The target is the HTH_17 DNA-binding protein from Gemmata.

Target sequence: MLTVTEAAEHACVSESLVYAWCADGTLPHTRMGRKGKRGTIRIAVEALDGVLSAFKVGARRSCSEHSENHRKDP

Starting nanobody, numbered sequentially along the chain: QVQLVESGGGSAQPGGSLRLSCAVSGSIELLPEMGWFRQAPGKQRELVARIDVIRNTINYADSVKGRFTISRDNGWNTVYLQSNSLKPEDSAVYYCNVRAYDYTILPSQNYWGQGTQVTVSS

All structures and outcomes here are computed predictions, and none has been checked at the bench.

The first mutant combines p.Ile54Val and p.Asn56Lys in the binder's CDR2. Ile54 rests against target Thr26, Pro28, Gly50 and Val51, while Asn56 has no lasting contact. The way I see it, the pair is a predicted gain for binding, and it becomes the parent sequence. Val54 keeps target Gly50 and Val51, Lys56 grazes target Ser53, and binder Tyr101 reaches target Leu17. Valine may sit more comfortably against that helix, though either replacement could be responsible.

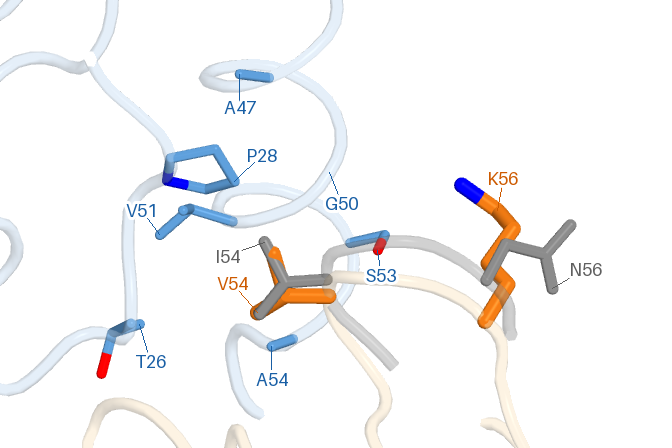
Close-up of p.Ile54Val and p.Asn56Lys (old side chains gray, new orange), with target Gly50, Val51 and Ser53 in blue. Here and below, any dashes link polar atoms that lie close in one sampled model; the description keeps to bonds found in a majority of the models.

In CDR1, p.Leu31Ala and p.Pro32His change a residue whose backbone hydrogen-bonds to target Ala54 and one that leans on target Thr26. So, this mutant versus the parent sequence: the mutant is predicted to bind far more weakly. No reliable binding pose emerges. Alanine could make the same backbone bond, so I suspect a change in loop shape.

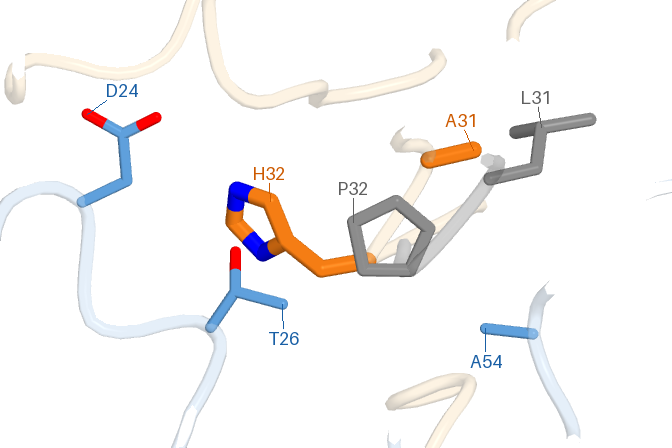
p.Leu31Ala and p.Pro32His overlaid on the parent pose, near target Thr26 and Ala54.

Next door, p.Leu30Ser replaces a leucine nestled among target Trp21, Val51, Ala54 and Phe55. There is reason to expect that it makes binding much weaker. The binder can no longer be placed with confidence, probably because a small, polar serine cannot fill this hydrophobic pocket.

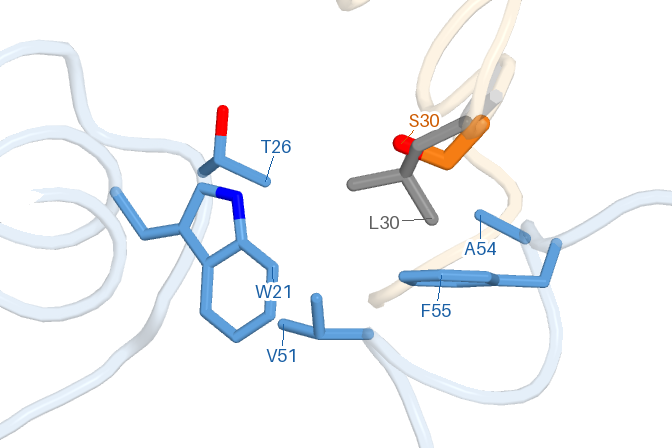
p.Leu30Ser among target Trp21, Val51, Ala54 and Phe55.

Now take p.Glu29Val with p.Val54Tyr. Binder Glu29 touches target Phe55 and pairs backbones with target Lys56, while Val54 lies on target Gly50 and Val51. With these replacements, the binder may well bind far less avidly, according to the prediction. Its placement is uncertain. Tyrosine could be too bulky so close to the helix, but its effect is not isolated.

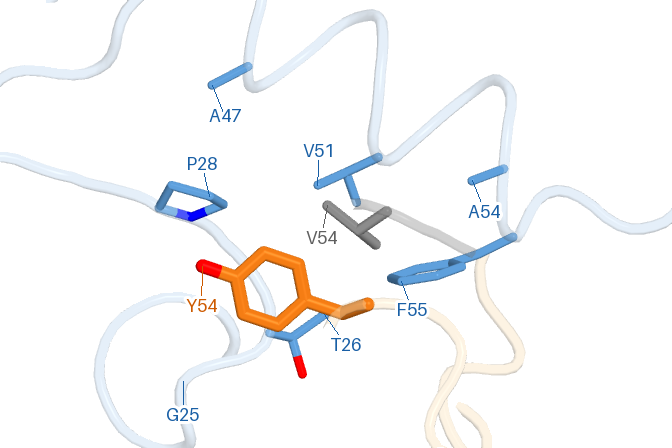
p.Val54Tyr near target Thr26, Pro28 and Val51.

Another mutant joins p.Val53Ile, at a CDR2 residue touching target Ala54, to p.Tyr103Phe, at a CDR3 residue without a regular partner. As I read it, this is a modelled gain for binding, and both are carried forward. Ile53 still meets target Ala54, and Phe103 remains unengaged. Binder Asn77 switches from packing to hydrogen bonding with target Lys56, while binder Arg55 and Leu106 pick up target Pro28 and Leu17, respectively. The interface may simply settle better overall.

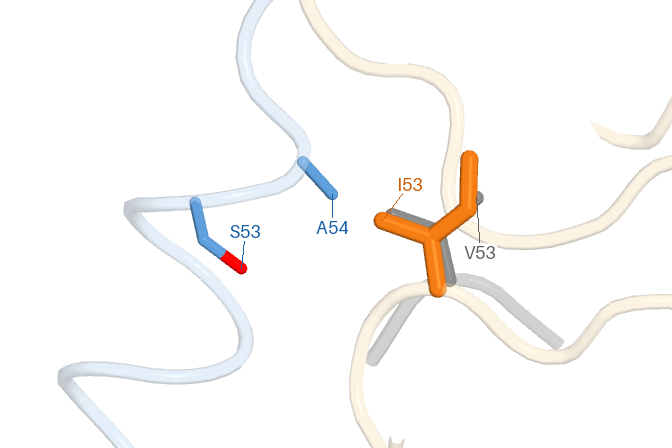
p.Val53Ile beside target Ser53 and Ala54.

Consider p.Leu31Arg with p.Tyr101Lys. Leu31 supplies the backbone bond to target Ala54, and Tyr101, in CDR3, lies against target Trp21 and Thr26 and hydrogen-bonds to target Asp24 and Thr26. Set against the parent sequence, the mutant is computed to bind far more weakly, and it yields no trustworthy pose. Lysine might look attractive near an aspartate, but it offers no flat ring to the tryptophan.

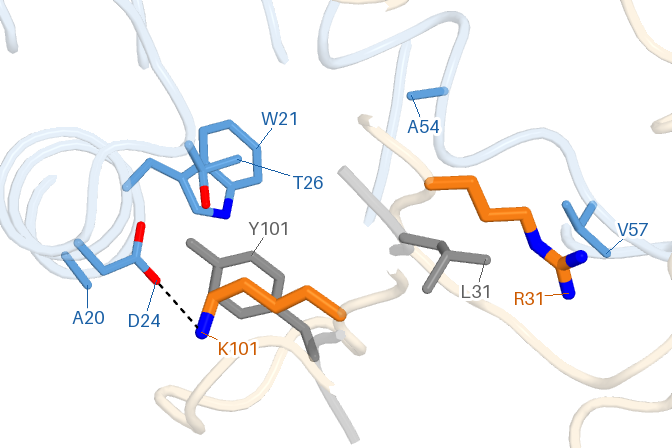
p.Tyr101Lys and p.Leu31Arg with target Trp21, Asp24 and Ala54.

The pair p.Leu31Phe and p.Tyr101Arg puts those same contacts in play. There is reason to expect much weaker binding. Again the complex is unresolved. Position 31 stays hydrophobic this time, which points toward the missing tyrosine, although phenylalanine could have its own cost.

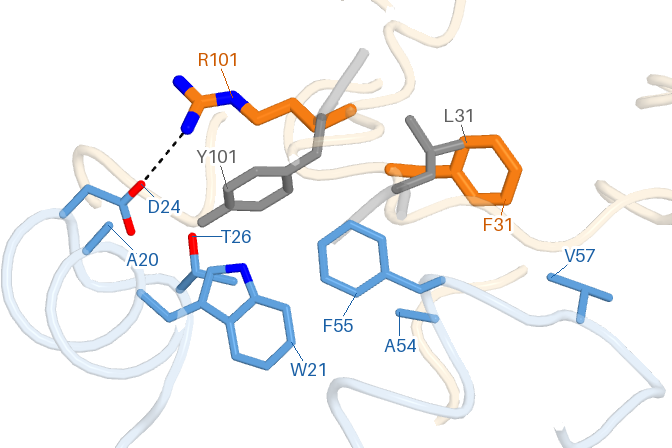
p.Tyr101Arg and p.Leu31Phe with target Trp21, Asp24 and Phe55.

Next, p.Ile53Val restores the original residue against target Ala54, while p.Tyr101His changes the ring facing target Trp21, Asp24 and Thr26. With both, the modelled binder may well bind less avidly. Val53 keeps its contact, but His101 retains only the hydrogen bond to target Thr26. Binder Arg99 loses its salt bridge to target Asp24, and Leu106 leaves target Leu17. The smaller, more polar ring seems only a partial substitute for tyrosine.

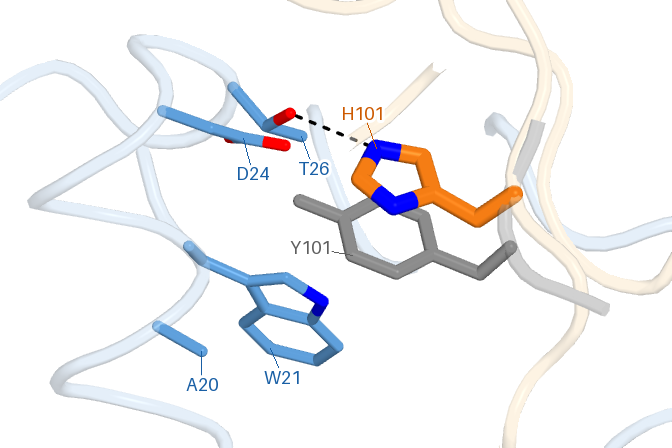
p.Tyr101His facing target Trp21, Asp24 and Thr26.

Further along CDR3, p.Pro107Arg replaces a proline that just brushes target Asp24. The way I see it, this is a predicted gain for binding, and it joins the parent sequence. Arg107 also only brushes that aspartate. Binder Val54 gains target Pro28, Phe103 gains target Leu17, and Tyr101 trades its hydrogen bonds for packing against target Asp24. Binder Arg55 loses its bond to the target Gly25 backbone. Removing proline may let the loop resettle, and opposite charges may help, but the direct contact explains little.

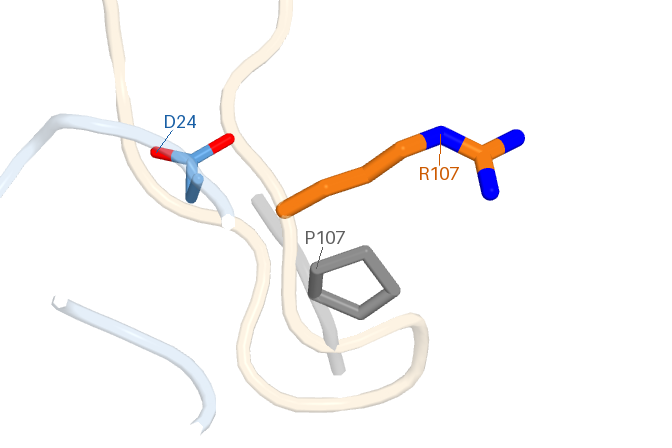
p.Pro107Arg beside target Asp24.

Then come p.Glu29Ile and p.Val54Leu. Glu29 now touches target Ala59 besides its backbone bond to target Lys56, and Val54 covers target Pro28, Gly50 and Val51. So, mutant versus parent sequence: predicted binding is far weaker. No convincing pose is found. Leucine's different branching may fit poorly, or isoleucine may disturb CDR1.

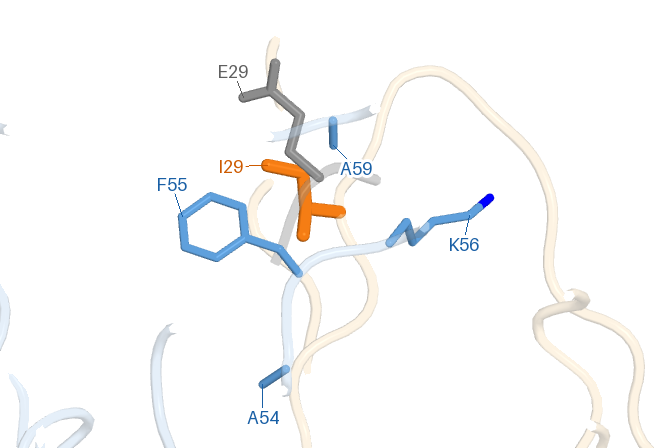
p.Glu29Ile overlaid on the parent pose, near target Phe55, Lys56 and Ala59.

The replacements p.Ile53Pro and p.Leu106Phe alter residues resting on target Ala54 and Ala20, respectively. There is reason to expect that they make binding much weaker. Without a dependable pose I can only guess: proline may distort CDR2, or phenylalanine may crowd the target helix.

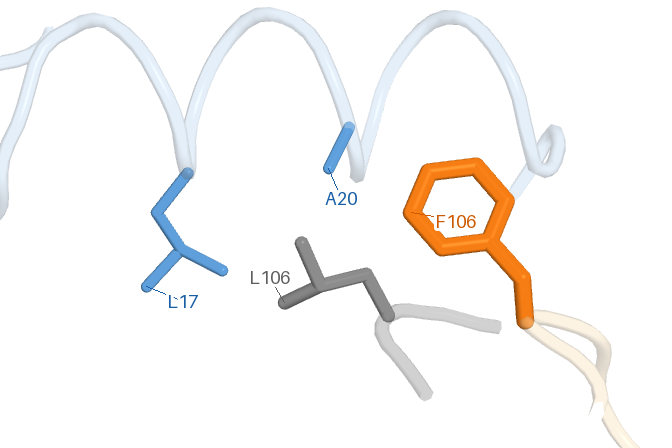
p.Leu106Phe overlaid on the parent pose, by target Leu17 and Ala20.

On its own, p.Phe103Trp enlarges a ring that contacts target Leu17 and Phe55. With it, the binder may well bind far less avidly, going by the prediction. Trp103 holds neither contact. Binder Ile28 and Asn77 let go of target Lys56, Glu29 shifts from target Ala59 to Phe55, and binder Trp76 meets target Val57. The indole is probably too large for the spot phenylalanine occupies.

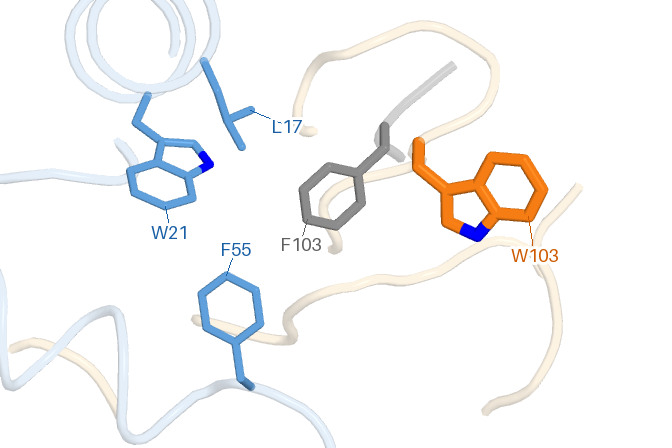
p.Phe103Trp near target Leu17, Trp21 and Phe55.

Another single replacement, p.Tyr101Leu, changes the residue now lying against target Leu17, Trp21 and Asp24. To my eye, it is a large predicted loss for binding. The binder finds no well-defined position, which suggests that hydrophobicity alone is insufficient here and that the broad aromatic ring matters.

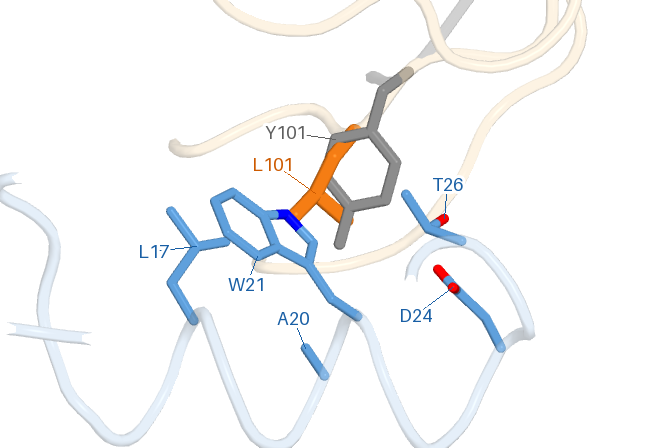
p.Tyr101Leu with target Leu17, Trp21 and Asp24.

In p.Leu30Arg with p.Arg55Ile, the old leucine fills the pocket of target Trp21, Val51, Ala54 and Phe55, and the old arginine lies along target Pro28. Compared with the parent sequence, this mutant is expected to bind far more weakly. It has no credible pose. Burying a charge in that pocket should be costly, in keeping with the serine result, though position 55 may contribute.

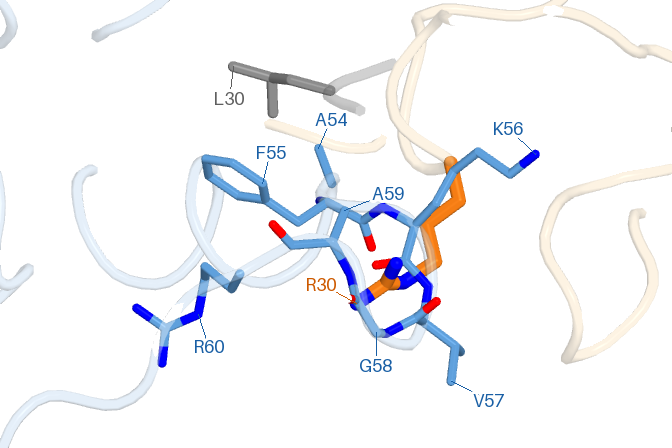
p.Leu30Arg overlaid on the parent pose, near target Ala54, Phe55 and Lys56.

Now p.Val54Ile accompanies p.Phe103Asp. Val54 contacts target Pro28, Gly50 and Val51, and Phe103 contacts target Leu17 and Phe55. There is reason to expect far weaker binding. Ile54 swaps target Pro28 for Thr26, and Asp103 has no stable partner. Binder Arg55 and Tyr101 recover their earlier hydrogen bonds, while Asn77 loses its own. The recovered bonds apparently cannot offset the lost hydrophobic contact, although isoleucine may share the blame.

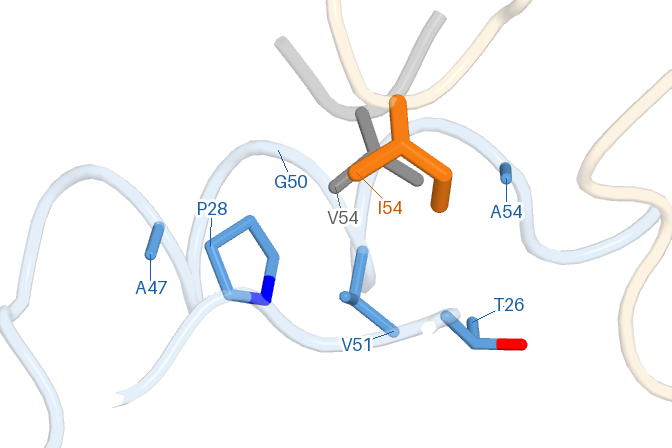
p.Val54Ile against target Thr26, Gly50 and Val51.

Elsewhere, p.Gly26Val changes a CDR1 glycine with no consistent target contact, and p.Arg107Thr changes the arginine skimming target Asp24. With the two together, the modelled binder may well bind much less avidly. No clear pose results, and the old contacts do not explain why. Altered loop conformations are one possibility.

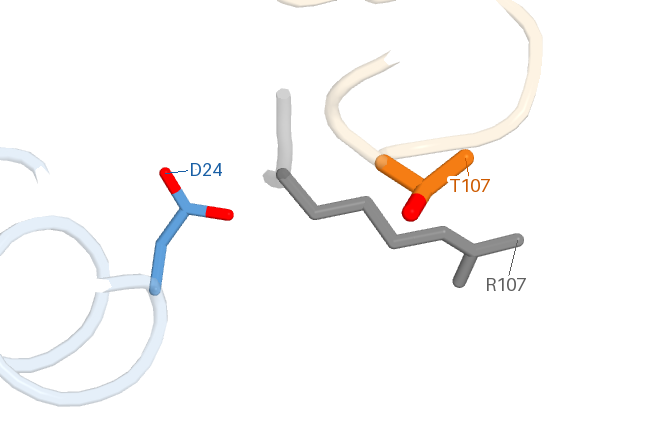
p.Arg107Thr overlaid on the parent pose, beside target Asp24.

Take p.Val54Gln with p.Arg99Phe. Val54 sits on target Pro28, Gly50 and Val51, while Arg99 in CDR3 forms a salt bridge to target Asp24 and a hydrogen bond to target Thr26. The way I see it, this is a large computed loss for binding. The binding geometry is undetermined, plausibly because a polar group lands on a nonpolar patch just as a charge pair disappears.

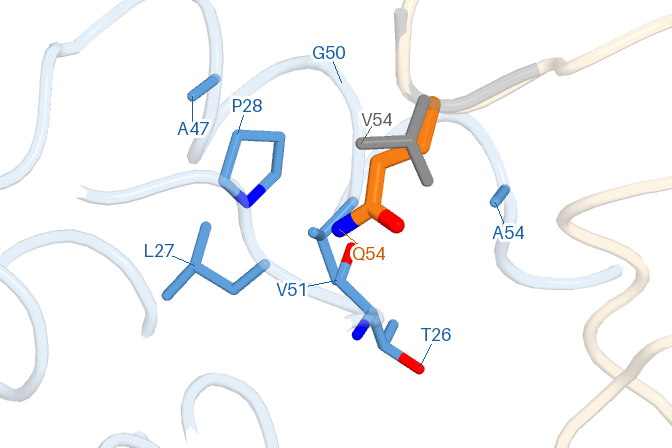
p.Val54Gln overlaid on the parent pose, near target Pro28, Gly50 and Val51.

Back in CDR1, p.Gly26Ser and p.Leu31Gly replace the noncontacting glycine and the leucine whose backbone bonds to target Ala54. So, this mutant versus the parent sequence: it is predicted to bind far more weakly. It cannot be positioned reliably. Glycine at 31 may loosen the loop that presents binder Leu30, or position 26 may need glycine's backbone freedom.

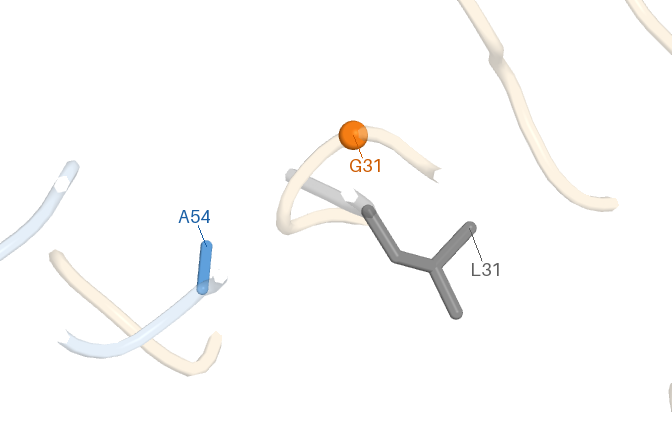
p.Leu31Gly overlaid on the parent pose, beside target Ala54.

The best design carries p.Val53Ile, p.Ile54Val, p.Asn56Lys, p.Tyr103Phe and p.Pro107Arg. It has a confidently modelled interface and is predicted to bind far better than the start.

Its sequence: QVQLVESGGGSAQPGGSLRLSCAVSGSIELLPEMGWFRQAPGKQRELVARIDIVRKTINYADSVKGRFTISRDNGWNTVYLQSNSLKPEDSAVYYCNVRAYDFTILRSQNYWGQGTQVTVSS

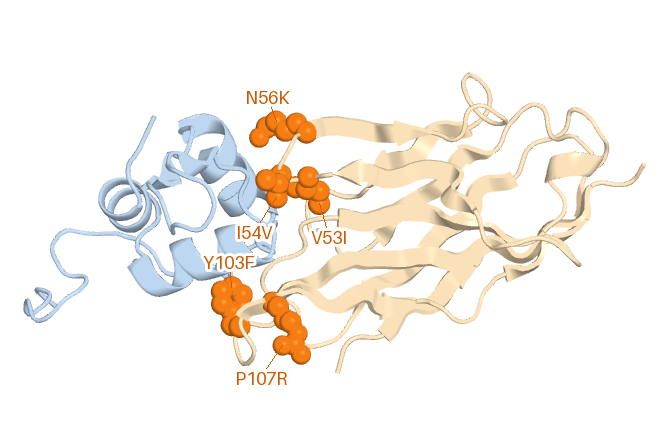
The whole final complex, with the target pale blue, the binder pale orange and the changed side chains as orange spheres.

For this target, the predictions favor closely fitting hydrophobic side chains around its Leu17, Trp21, Val51 and Phe55. The clearest cases on the binder are leucine at 30, tyrosine at 101 and phenylalanine at 103, and arginine also beats proline at 107. With less certainty, because the replacements came in pairs, they favor isoleucine at 53, a compact valine at 54, leucine at 106 and an arginine at 99 to pair with target Asp24. They also favor leaving CDR1 intact, so that its backbone can bond to target Ala54 and Lys56. They argue against polar or charged residues at binder positions 30 and 103, a larger ring at 103, extra bulk at 54 and giving up the tyrosine at 101.